Reshaping a minibinder against an OmpA-like domain

The starting design is a helical minibinder of 79 residues, and the prediction finds no settled way for it to sit on its target, an OmpA-like domain-containing protein from Pseudomonadota. All structures and binding effects here come from computation, not experiment.

Target sequence: MKKTVTALTLALAASSFAYANTEPTSYWVSSNGKVVKDGFDGCVKTTQWKAEDAYICTGEKVEEPAVAAPAPAAPVYQNVEQSLTVYFPNDVAKVSAANQARLAEFAGNISSTMKDVEGVMVSGHASSPGADGYNMRLSQRRANNVVSELNKLGVHNSTVNAYGETDLVYDANGKEDQERSRRVVIDVNGKKQVN

Starting binder: MDFLERLGITEEQIEDFIEIYEDLAEDEDLDLDEILEIVRSNAKENYGLKEDDEDYKEYISFFRPIVKALMELLELEEQ

Co-folded model of the target and the binder:
Amino acid sequence: MKKTVTALTLALAASSFAYANTEPTSYWVSSNGKVVKDGFDGCVKTTQWKAEDAYICTGEKVEEPAVAAPAPAAPVYQNVEQSLTVYFPNDVAKVSAANQARLAEFAGNISSTMKDVEGVMVSGHASSPGADGYNMRLSQRRANNVVSELNKLGVHNSTVNAYGETDLVYDANGKEDQERSRRVVIDVNGKKQVN
Amino acid sequence: MDFLERLGITEEQIEDFIEIYEDLAEDEDLDLDEILEIVRSNAKENYGLKEDDEDYKEYISFFRPIVKALMELLELEEQ
């Protein structure tokens, strides 16, 4: 803490001097524009001194260094999320050919748009008809089957959640939409390059 | 079995049902009567079958001996 005060005091002394001059230079310059010399043919450096300005003092004609080509811009990444929901008939946990095609398209979109996949969450659901324990197992099998398909498609490290009939979809009248309740939701988060 | 076709039940679905019943019996420690109640509930709620329907009776007659055999195998494995 006290070291910070010492550094600030030094900076204030330098800044009060520098602020009198709107063109910072590496060397003290007299009122007539000449670099101020010490008594030994050296130049008086400012606190803004830069090694690239040494030629001003020596008078050596230095070929201006070729401006290096700009370094390529560093990659810039943005967080992204993608989601897919696939639906199941009553009592079905098998991933249909239609759902396999949807999953393949989804996996292709992930591979083409995401640099790094950071998380994959696969959530299984059932509709309300049936015993609670049965629907819990059915929802787990749905999610596991979708994970198996995702693994084949190169999407790995899924987290599986099973909800049974505890997270239902409702229509505008507040009645359960059983077809939309029988689903697996895939949520993927990661990064994409934006530059 | 004509009732399987009428209900749209495939052999693959039957294998899925059996695996779910096995998981319930092992993980929930359900007995035969409890698993059979789930079978009856699924017939009524998932297929819309009423207890006096011939398809309900055929559904139960099909699954009861399968579940019984499953439970007997699980009991033998526990020995």
């Amino acid at each position: 803490m006290k070291k910070t005060v010492t550094a600030l005091t030094l900076a204030l002394a330098a800044s009060s001097f520098a602020y009198a001059n709107t063109e910072p230079t590496s060397y003290w310059v007299s009122s007539n524009g000449k670099v101020v010399k010490d008594g030994f043919d050296g130049c008086v450096k400012t606190t803004q001194w830069k090694a690239e300005d040494a030629y001003i003092c020596t008078g050596e004609k230095v070929e201006e260094p070729a401006v290096a080509a700009p370094a390529p811009a560093a990659p810039v990444y943005q967080n992204v999320e993608q989601s897919l929901t696939v639906y199941f008939p009553n009592d079905v946990a098998k991933v249909s050919a239609a759902n396999q095609a949807r999953l393949a398209e989804f996996a292709g979109n992930i591979s083409s748009t995401m640099k790094d996949v950071e998380g994959v969450m696969v959530s299984g659901h059932a509709s309300s008809p049936g015993a609670d324990g049965y629907n819990m197992r059915l929802s787990q099998r749905r999610a596991n089957n979708v994970v198996s398909e995702l693994n084949k498609l190169g999407v790995h490290n899924s987290t599986v959640n099973a909800y049974g009939e505890t997270d239902l979809v409702y229509d505008a009248n507040g009645k359960e939409d059983q077809e939309r309740s029988r689903r697996v939701v895939i949520d993927v988060n990661g990064k994409k390059q934006v530059n | 079995m004509d009732f399987l076709e009428r209900l749209g039940i495939t052999e693959e679905q039957i294998e899925d049902f059996i695996e779910i019943y096995e998981d319930l019996a092992e993980d929930e420690d359900l007995d035969l009567d409890e698993i059979l109640e789930i079978v009856r509930s699924n017939a009524k709620e998932n297929y819309g079958l009423k207890e006096d329907d011939e398809d309900y009776k055929e559904y139960i007659s099909f699954f009861r001996p399968i579940v019984k055999a499953l439970m007997e195998l699980l009991e033998l494995e526990e020995q």

Each variant is built from, and compared with, the baseline, meaning the best design so far.

What is the predicted verdict on L24H: help, hindrance or neither?

Result: A hindrance. Leu24 lies in the binder's second helix. Neither version docks reliably, so contacts cannot explain the decline.

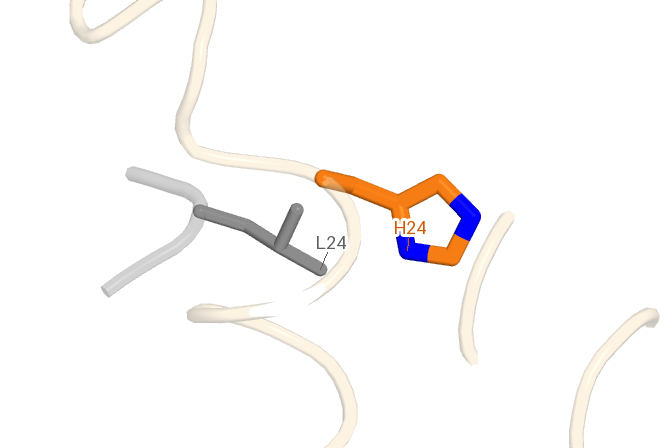
L24H, with the old binder laid onto the new pose, the old side chain gray and the new one orange; target residues, blue in other close-ups, are too distant to draw. Throughout, dashed lines are the polar contacts of just the one model drawn; the text goes by what most predictions agree on, which may be fewer bonds.

After I20E, does predicted binding go down?

Result: Yes, it goes down. A negative charge replaces a hydrophobic side chain in the second helix, and the binder's placement remains uncertain.

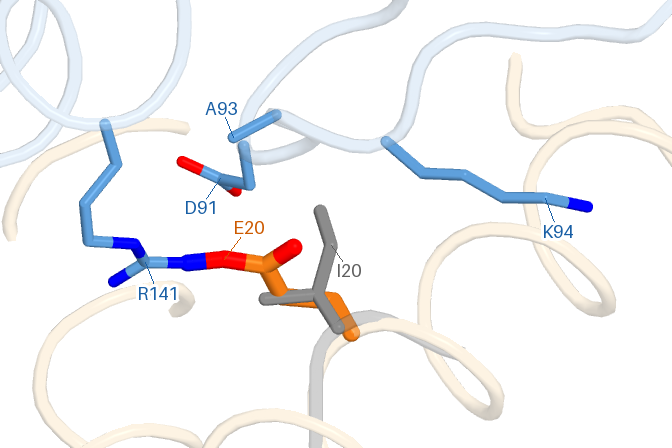
I20E, with the old binder laid onto the new pose, near target Asp91, Ala93, Lys94 and Arg141.

Is Y47A a predicted upgrade?

Result: No, more of a sidegrade. With the large ring gone from the third helix, binder Ala47 just grazes target Asn90 and Asp91. The starting design remains the baseline.

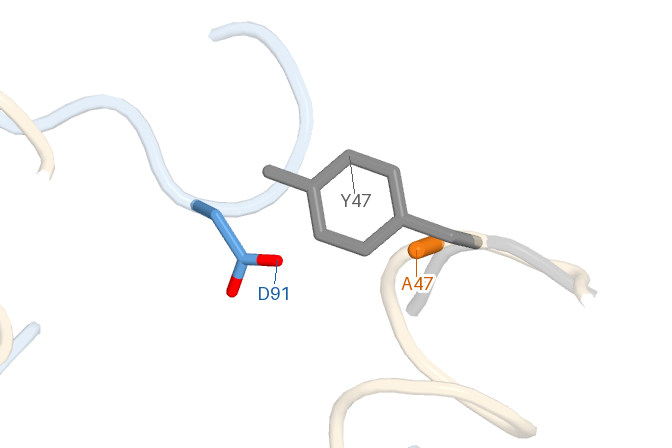
Y47A near target Asp91.

Is D27N/N42S/Y47N expected to help, hinder or do neither?

Result: It hinders. The second helix loses a charge and two third-helix side chains shrink. No dependable pose emerges, and the blame cannot be divided.

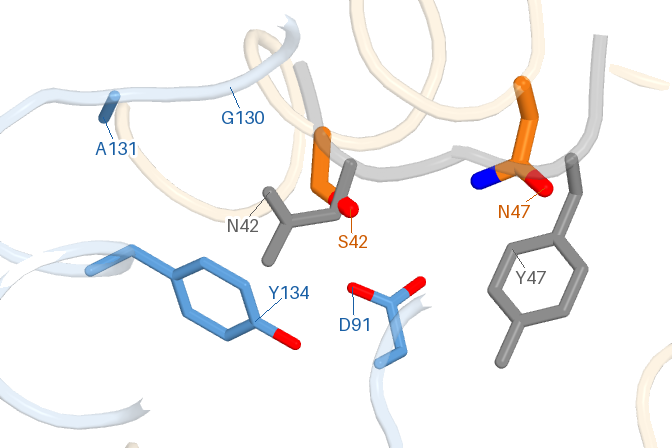
N42S/Y47N with target Asp91, Gly130, Ala131 and Tyr134.

Does modelled binding fall with Y21L?

Result: No, it rises sharply, and this variant becomes the baseline. The binder now has a defined placement, although Leu21, in its second helix, makes no lasting target contact. The benefit may be indirect: leucine could fit among the binder's helices better than the bulkier tyrosine.

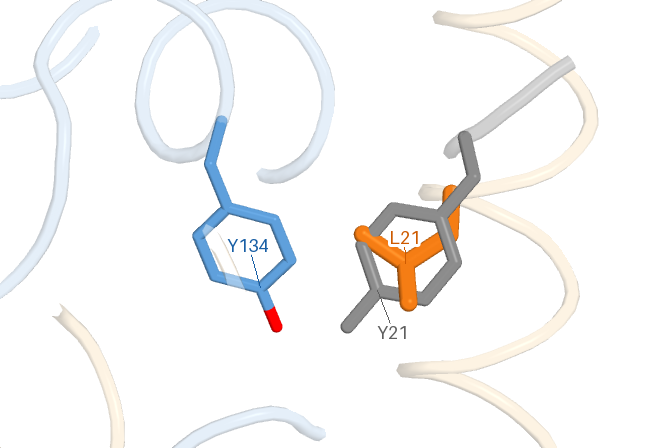
Y21L near target Tyr134.

Is I20V an upgrade in the prediction?

Result: Yes, a large one, and it is carried forward. Binder Val20 rests against the same target helix residues as Ile20: Tyr134, Arg137, Leu138 and Arg141. Binder Asp23 also gains a salt bridge to Arg137. Valine is still branched and hydrophobic but one carbon smaller, which may let the helices settle together more closely.

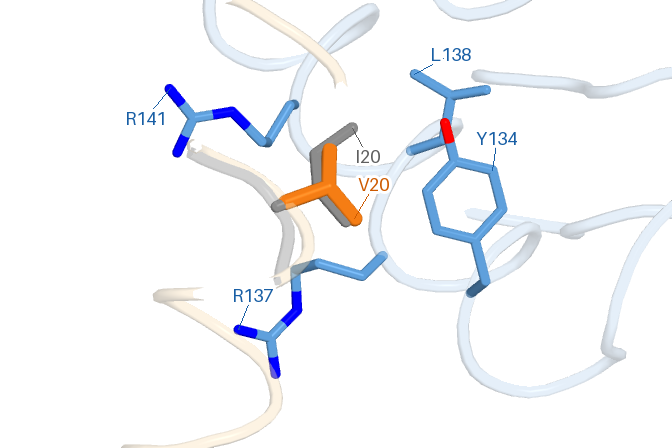
I20V with target Tyr134, Arg137, Leu138 and Arg141.

What is the computed verdict on F17R: help, hindrance or neither?

Result: A hindrance. In the second helix, Arg17 keeps phenylalanine's contact with target Tyr134 and adds a salt bridge to target Asp91. Binder Gln13, Glu19 and Leu21 gain packing, but binder Asn42 loses its hydrogen bond to Asp91. These contacts do not clearly explain the decline; an added salt bridge guarantees nothing.

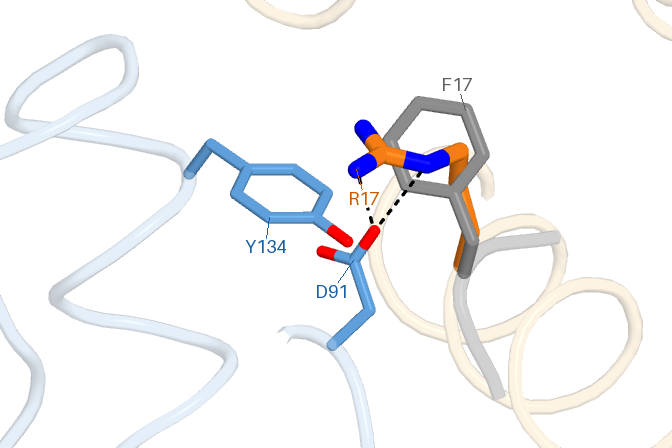
F17R with target Asp91 and Tyr134.

After F17K/L36M, does expected binding drop?

Result: No, it stays level, and the baseline stands. Binder Lys17 pairs with target Asp91 and adds a hydrogen bond to its packing against target Tyr134. Met36, in the third helix, stays clear of the target, as leucine does. Binder Gln13, Glu19 and Leu21 again gain packing, perhaps offset as binder Asp23 loses its hold on target Arg137 and binder Asn42 its bond to Asp91.

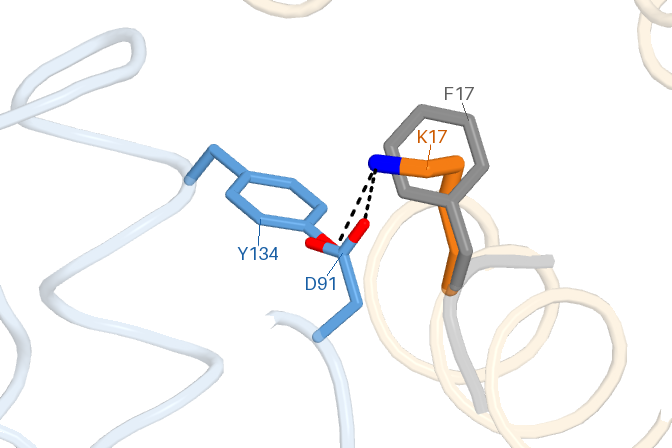
F17K with target Asp91 and Tyr134.

Is F17K/S41K/E45D a modelled upgrade?

Result: Yes, an upgrade, and all three replacements enter the baseline. Binder Lys17 again engages target Asp91 and Tyr134. In the third helix, Lys41 lies against target loop residues Gly130 and Ala131, which serine only brushes. The shorter Asp45 preserves glutamate's packing against target Pro129 and Gly130 and its hydrogen bond to the Gly130 backbone.

Elsewhere, binder Gln13, Glu19 and Leu21 gain contact with target Asp91, Arg141 and Tyr134, respectively. Binder Val20 loses contact with Arg141, Asp23 its salt bridge to target Arg137, and Asn42 its bond to Asp91. The contrast with F17K/L36M suggests that the changes facing the loop matter, but no replacement is tested alone.

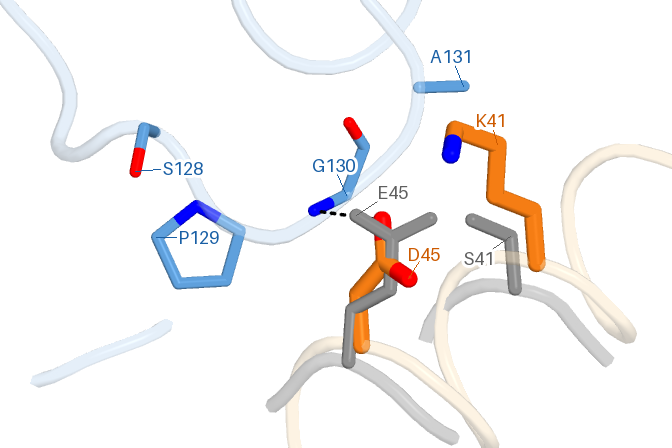
S41K/E45D with target Ser128, Pro129, Gly130 and Ala131.

Does L24M help predicted binding, hinder it, or neither?

Result: Neither, really, so leucine stays. Both hydrophobic side chains cover target Gly133, Tyr134 and Arg137. Binder Val20 regains contact with target Arg141, without evident benefit.

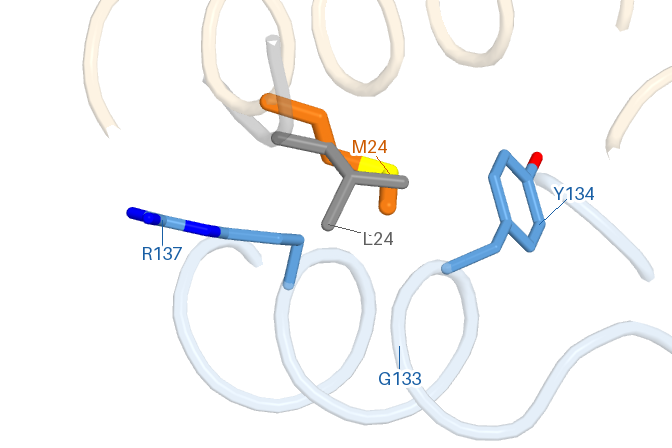
L24M with target Gly133, Tyr134 and Arg137.

Does computed binding weaken with D27N?

Result: No, it holds level, and aspartate stays. Neutral Asn27 on the binder still touches target Arg137 but gives up the salt bridge. That charge pair seems dispensable, perhaps because binder Glu28 also pairs with this arginine.

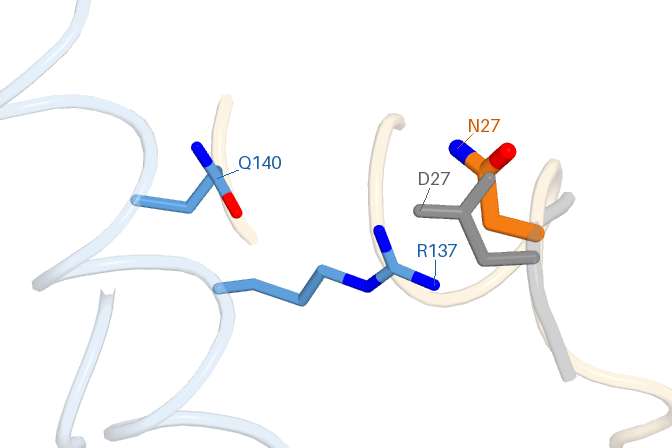
D27N with target Arg137 and Gln140.

Is D16A expected to be an upgrade?

Result: No, a downgrade. Asp16, in the binder's second helix, nestles against target loop residues Val92 and Ala93 and hydrogen-bonds to the backbone of Ala93 and Lys94. Alanine merely skims target Asp91 and Ala93. A carboxylate suits exposed backbone NH groups, so losing it probably removes an anchor.

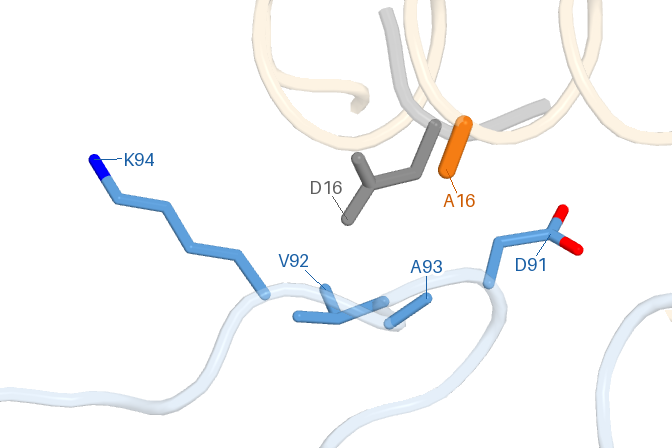
D16A with target Asp91, Val92, Ala93 and Lys94.

What is the modelled verdict on E19Y/L24Y/N46K: help, hindrance or neither?

Result: Neither, and none is kept. Binder Tyr19 touches target Arg141 but lacks glutamate's salt bridge, while Tyr24 covers the same patch as leucine. In the third helix, Lys46 turns asparagine's glancing contacts into firm packing, a salt bridge to target Asp91, and hydrogen bonds to target Asn90, Asn135 and the Pro129 backbone. Binder Tyr47 also bonds to Asp91, but binder Glu12 and Asp27 lose packing against target Val92 and Arg137, respectively. Gains and losses may cancel.

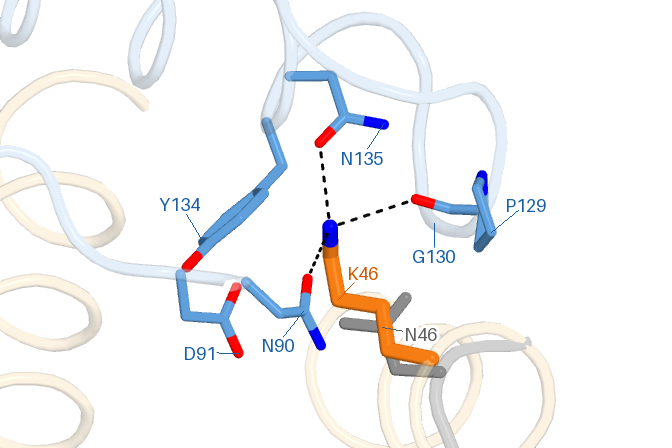
N46K with target Asn90, Asp91, Pro129, Gly130, Tyr134 and Asn135.

After E28D/N42A, does predicted binding go down?

Result: No, it goes up instead, and both replacements join the baseline. Asp28, in the second helix, keeps the salt bridge to target Arg137 with a shorter side chain. Binder Ala42 gives up asparagine's hydrogen bond to the target's Ala131 backbone and makes no persistent contact. The contacts do not explain the gain, and either replacement could be responsible.

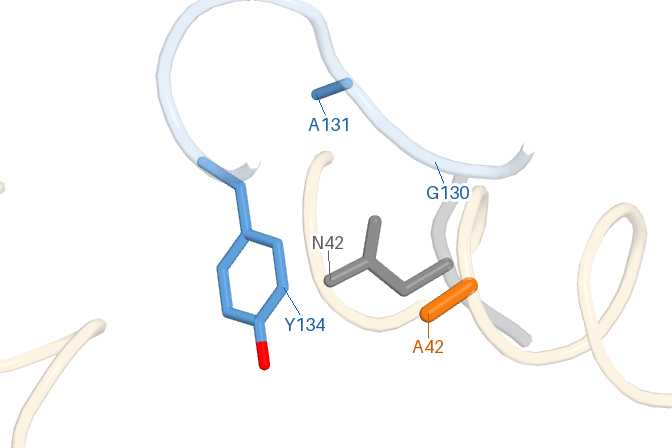
N42A with target Gly130, Ala131 and Tyr134.

Is D16R a computed upgrade?

Result: No, a severe downgrade, and the binder no longer docks reliably. Arginine is long and positive and cannot accept aspartate's hydrogen bonds from the backbone of target Ala93 and Lys94. Together with D16A, this suggests that the loop needs a compact acceptor.

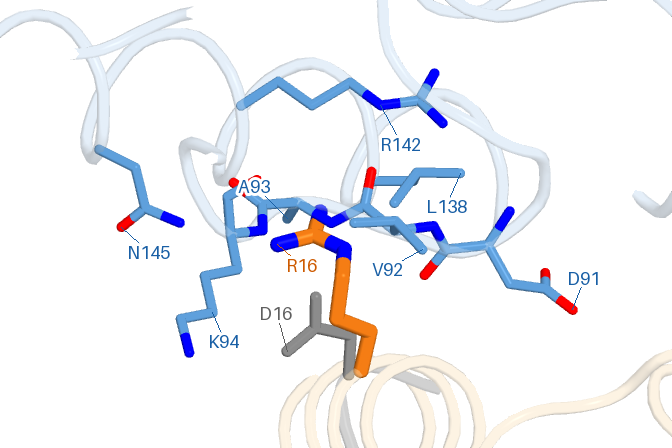
D16R laid onto the earlier design's pose, with target residues including Asp91, Val92, Ala93 and Lys94.

Is D45L predicted to be a help, a hindrance or neither?

Result: A hindrance. Binder Leu45 still meets target Pro129 but loses both the packing and the backbone hydrogen bond at Gly130. Binder Lys41 also lets go of Gly130, although Lys17 gains packing against target Asp91. Glutamate and aspartate both make that hydrogen bond, so an acceptor probably matters here.

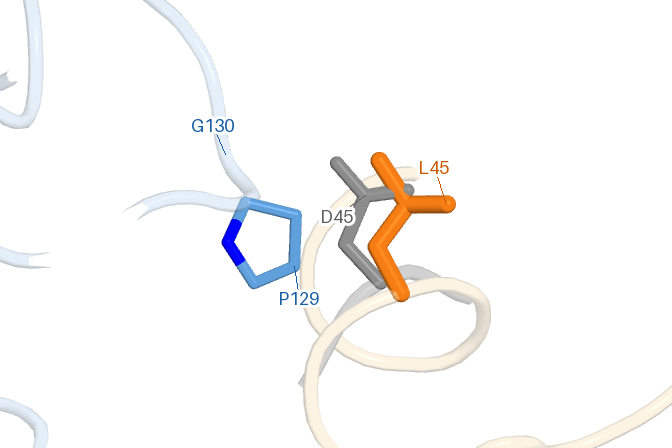
D45L with target Pro129 and Gly130.

Does modelled binding decline with I38V?

Result: No, it stays level, and isoleucine is retained. Either side chain reaches from the third helix to target Ala131 and Tyr134, so the extra carbon appears unimportant.

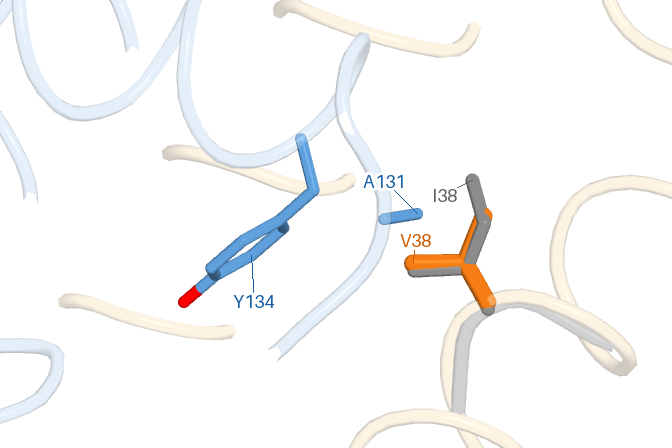
I38V with target Ala131 and Tyr134.

Is L21M a predicted upgrade?

Result: No, a sidegrade, so leucine remains. Binder Met21 loses leucine's contact with target Tyr134 at little cost, consistent with a mostly indirect role for this position.

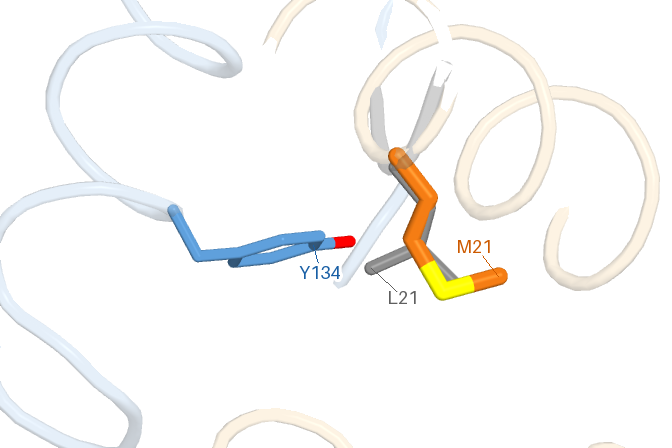
L21M near target Tyr134.

The best design overall carries F17K/I20V/Y21L/E28D/S41K/N42A/E45D. It has a confidently modelled interface and is predicted to bind far better than the starting design.

Final binder: MDFLERLGITEEQIEDKIEVLEDLAEDDDLDLDEILEIVRKAAKDNYGLKEDDEDYKEYISFFRPIVKALMELLELEEQ

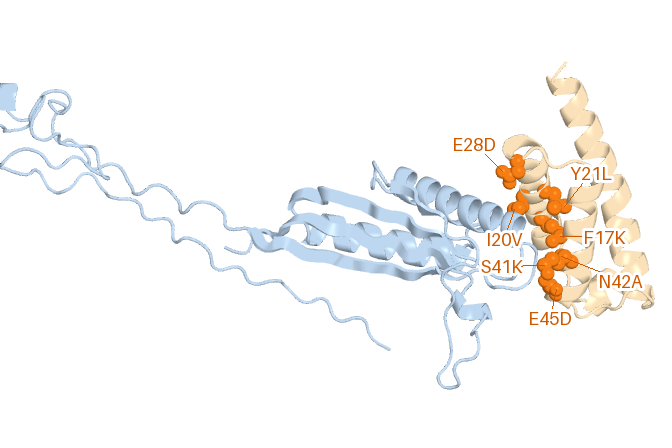
The final complex, with the target pale blue, the binder pale orange and side chains that differ from the start as orange spheres.

What does this target want from a binder?

The predictions favor a second helix that spans the target's Asn90 to Lys94 loop and its helical face around Tyr134, with the third helix covering the Pro129 to Ala131 loop. The largest gains come from modestly sized hydrophobic residues on the binder: Val20 against the target helix, and Leu21 in place of tyrosine. Binder Leu24 and Ile38 complete the packing around Tyr134 and tolerate similar hydrophobic side chains.

Around that patch, the predictions favor hydrogen-bond acceptors facing the target's loop backbones, namely binder Asp16 and Asp45. Acidic binder residues at 19, 23, 27 and 28 complement target Arg137 and Arg141, though the charge at 27 appears optional. Binder Lys17, Asp28, Lys41 and Ala42 are supported only as parts of combinations.

The predictions disfavor alanine and especially arginine at binder position 16, leucine at 45, arginine at 17 and tyrosine at 21. Glutamate at 20 and histidine at 24 also fare poorly, though both are tested only before the binder has a settled pose.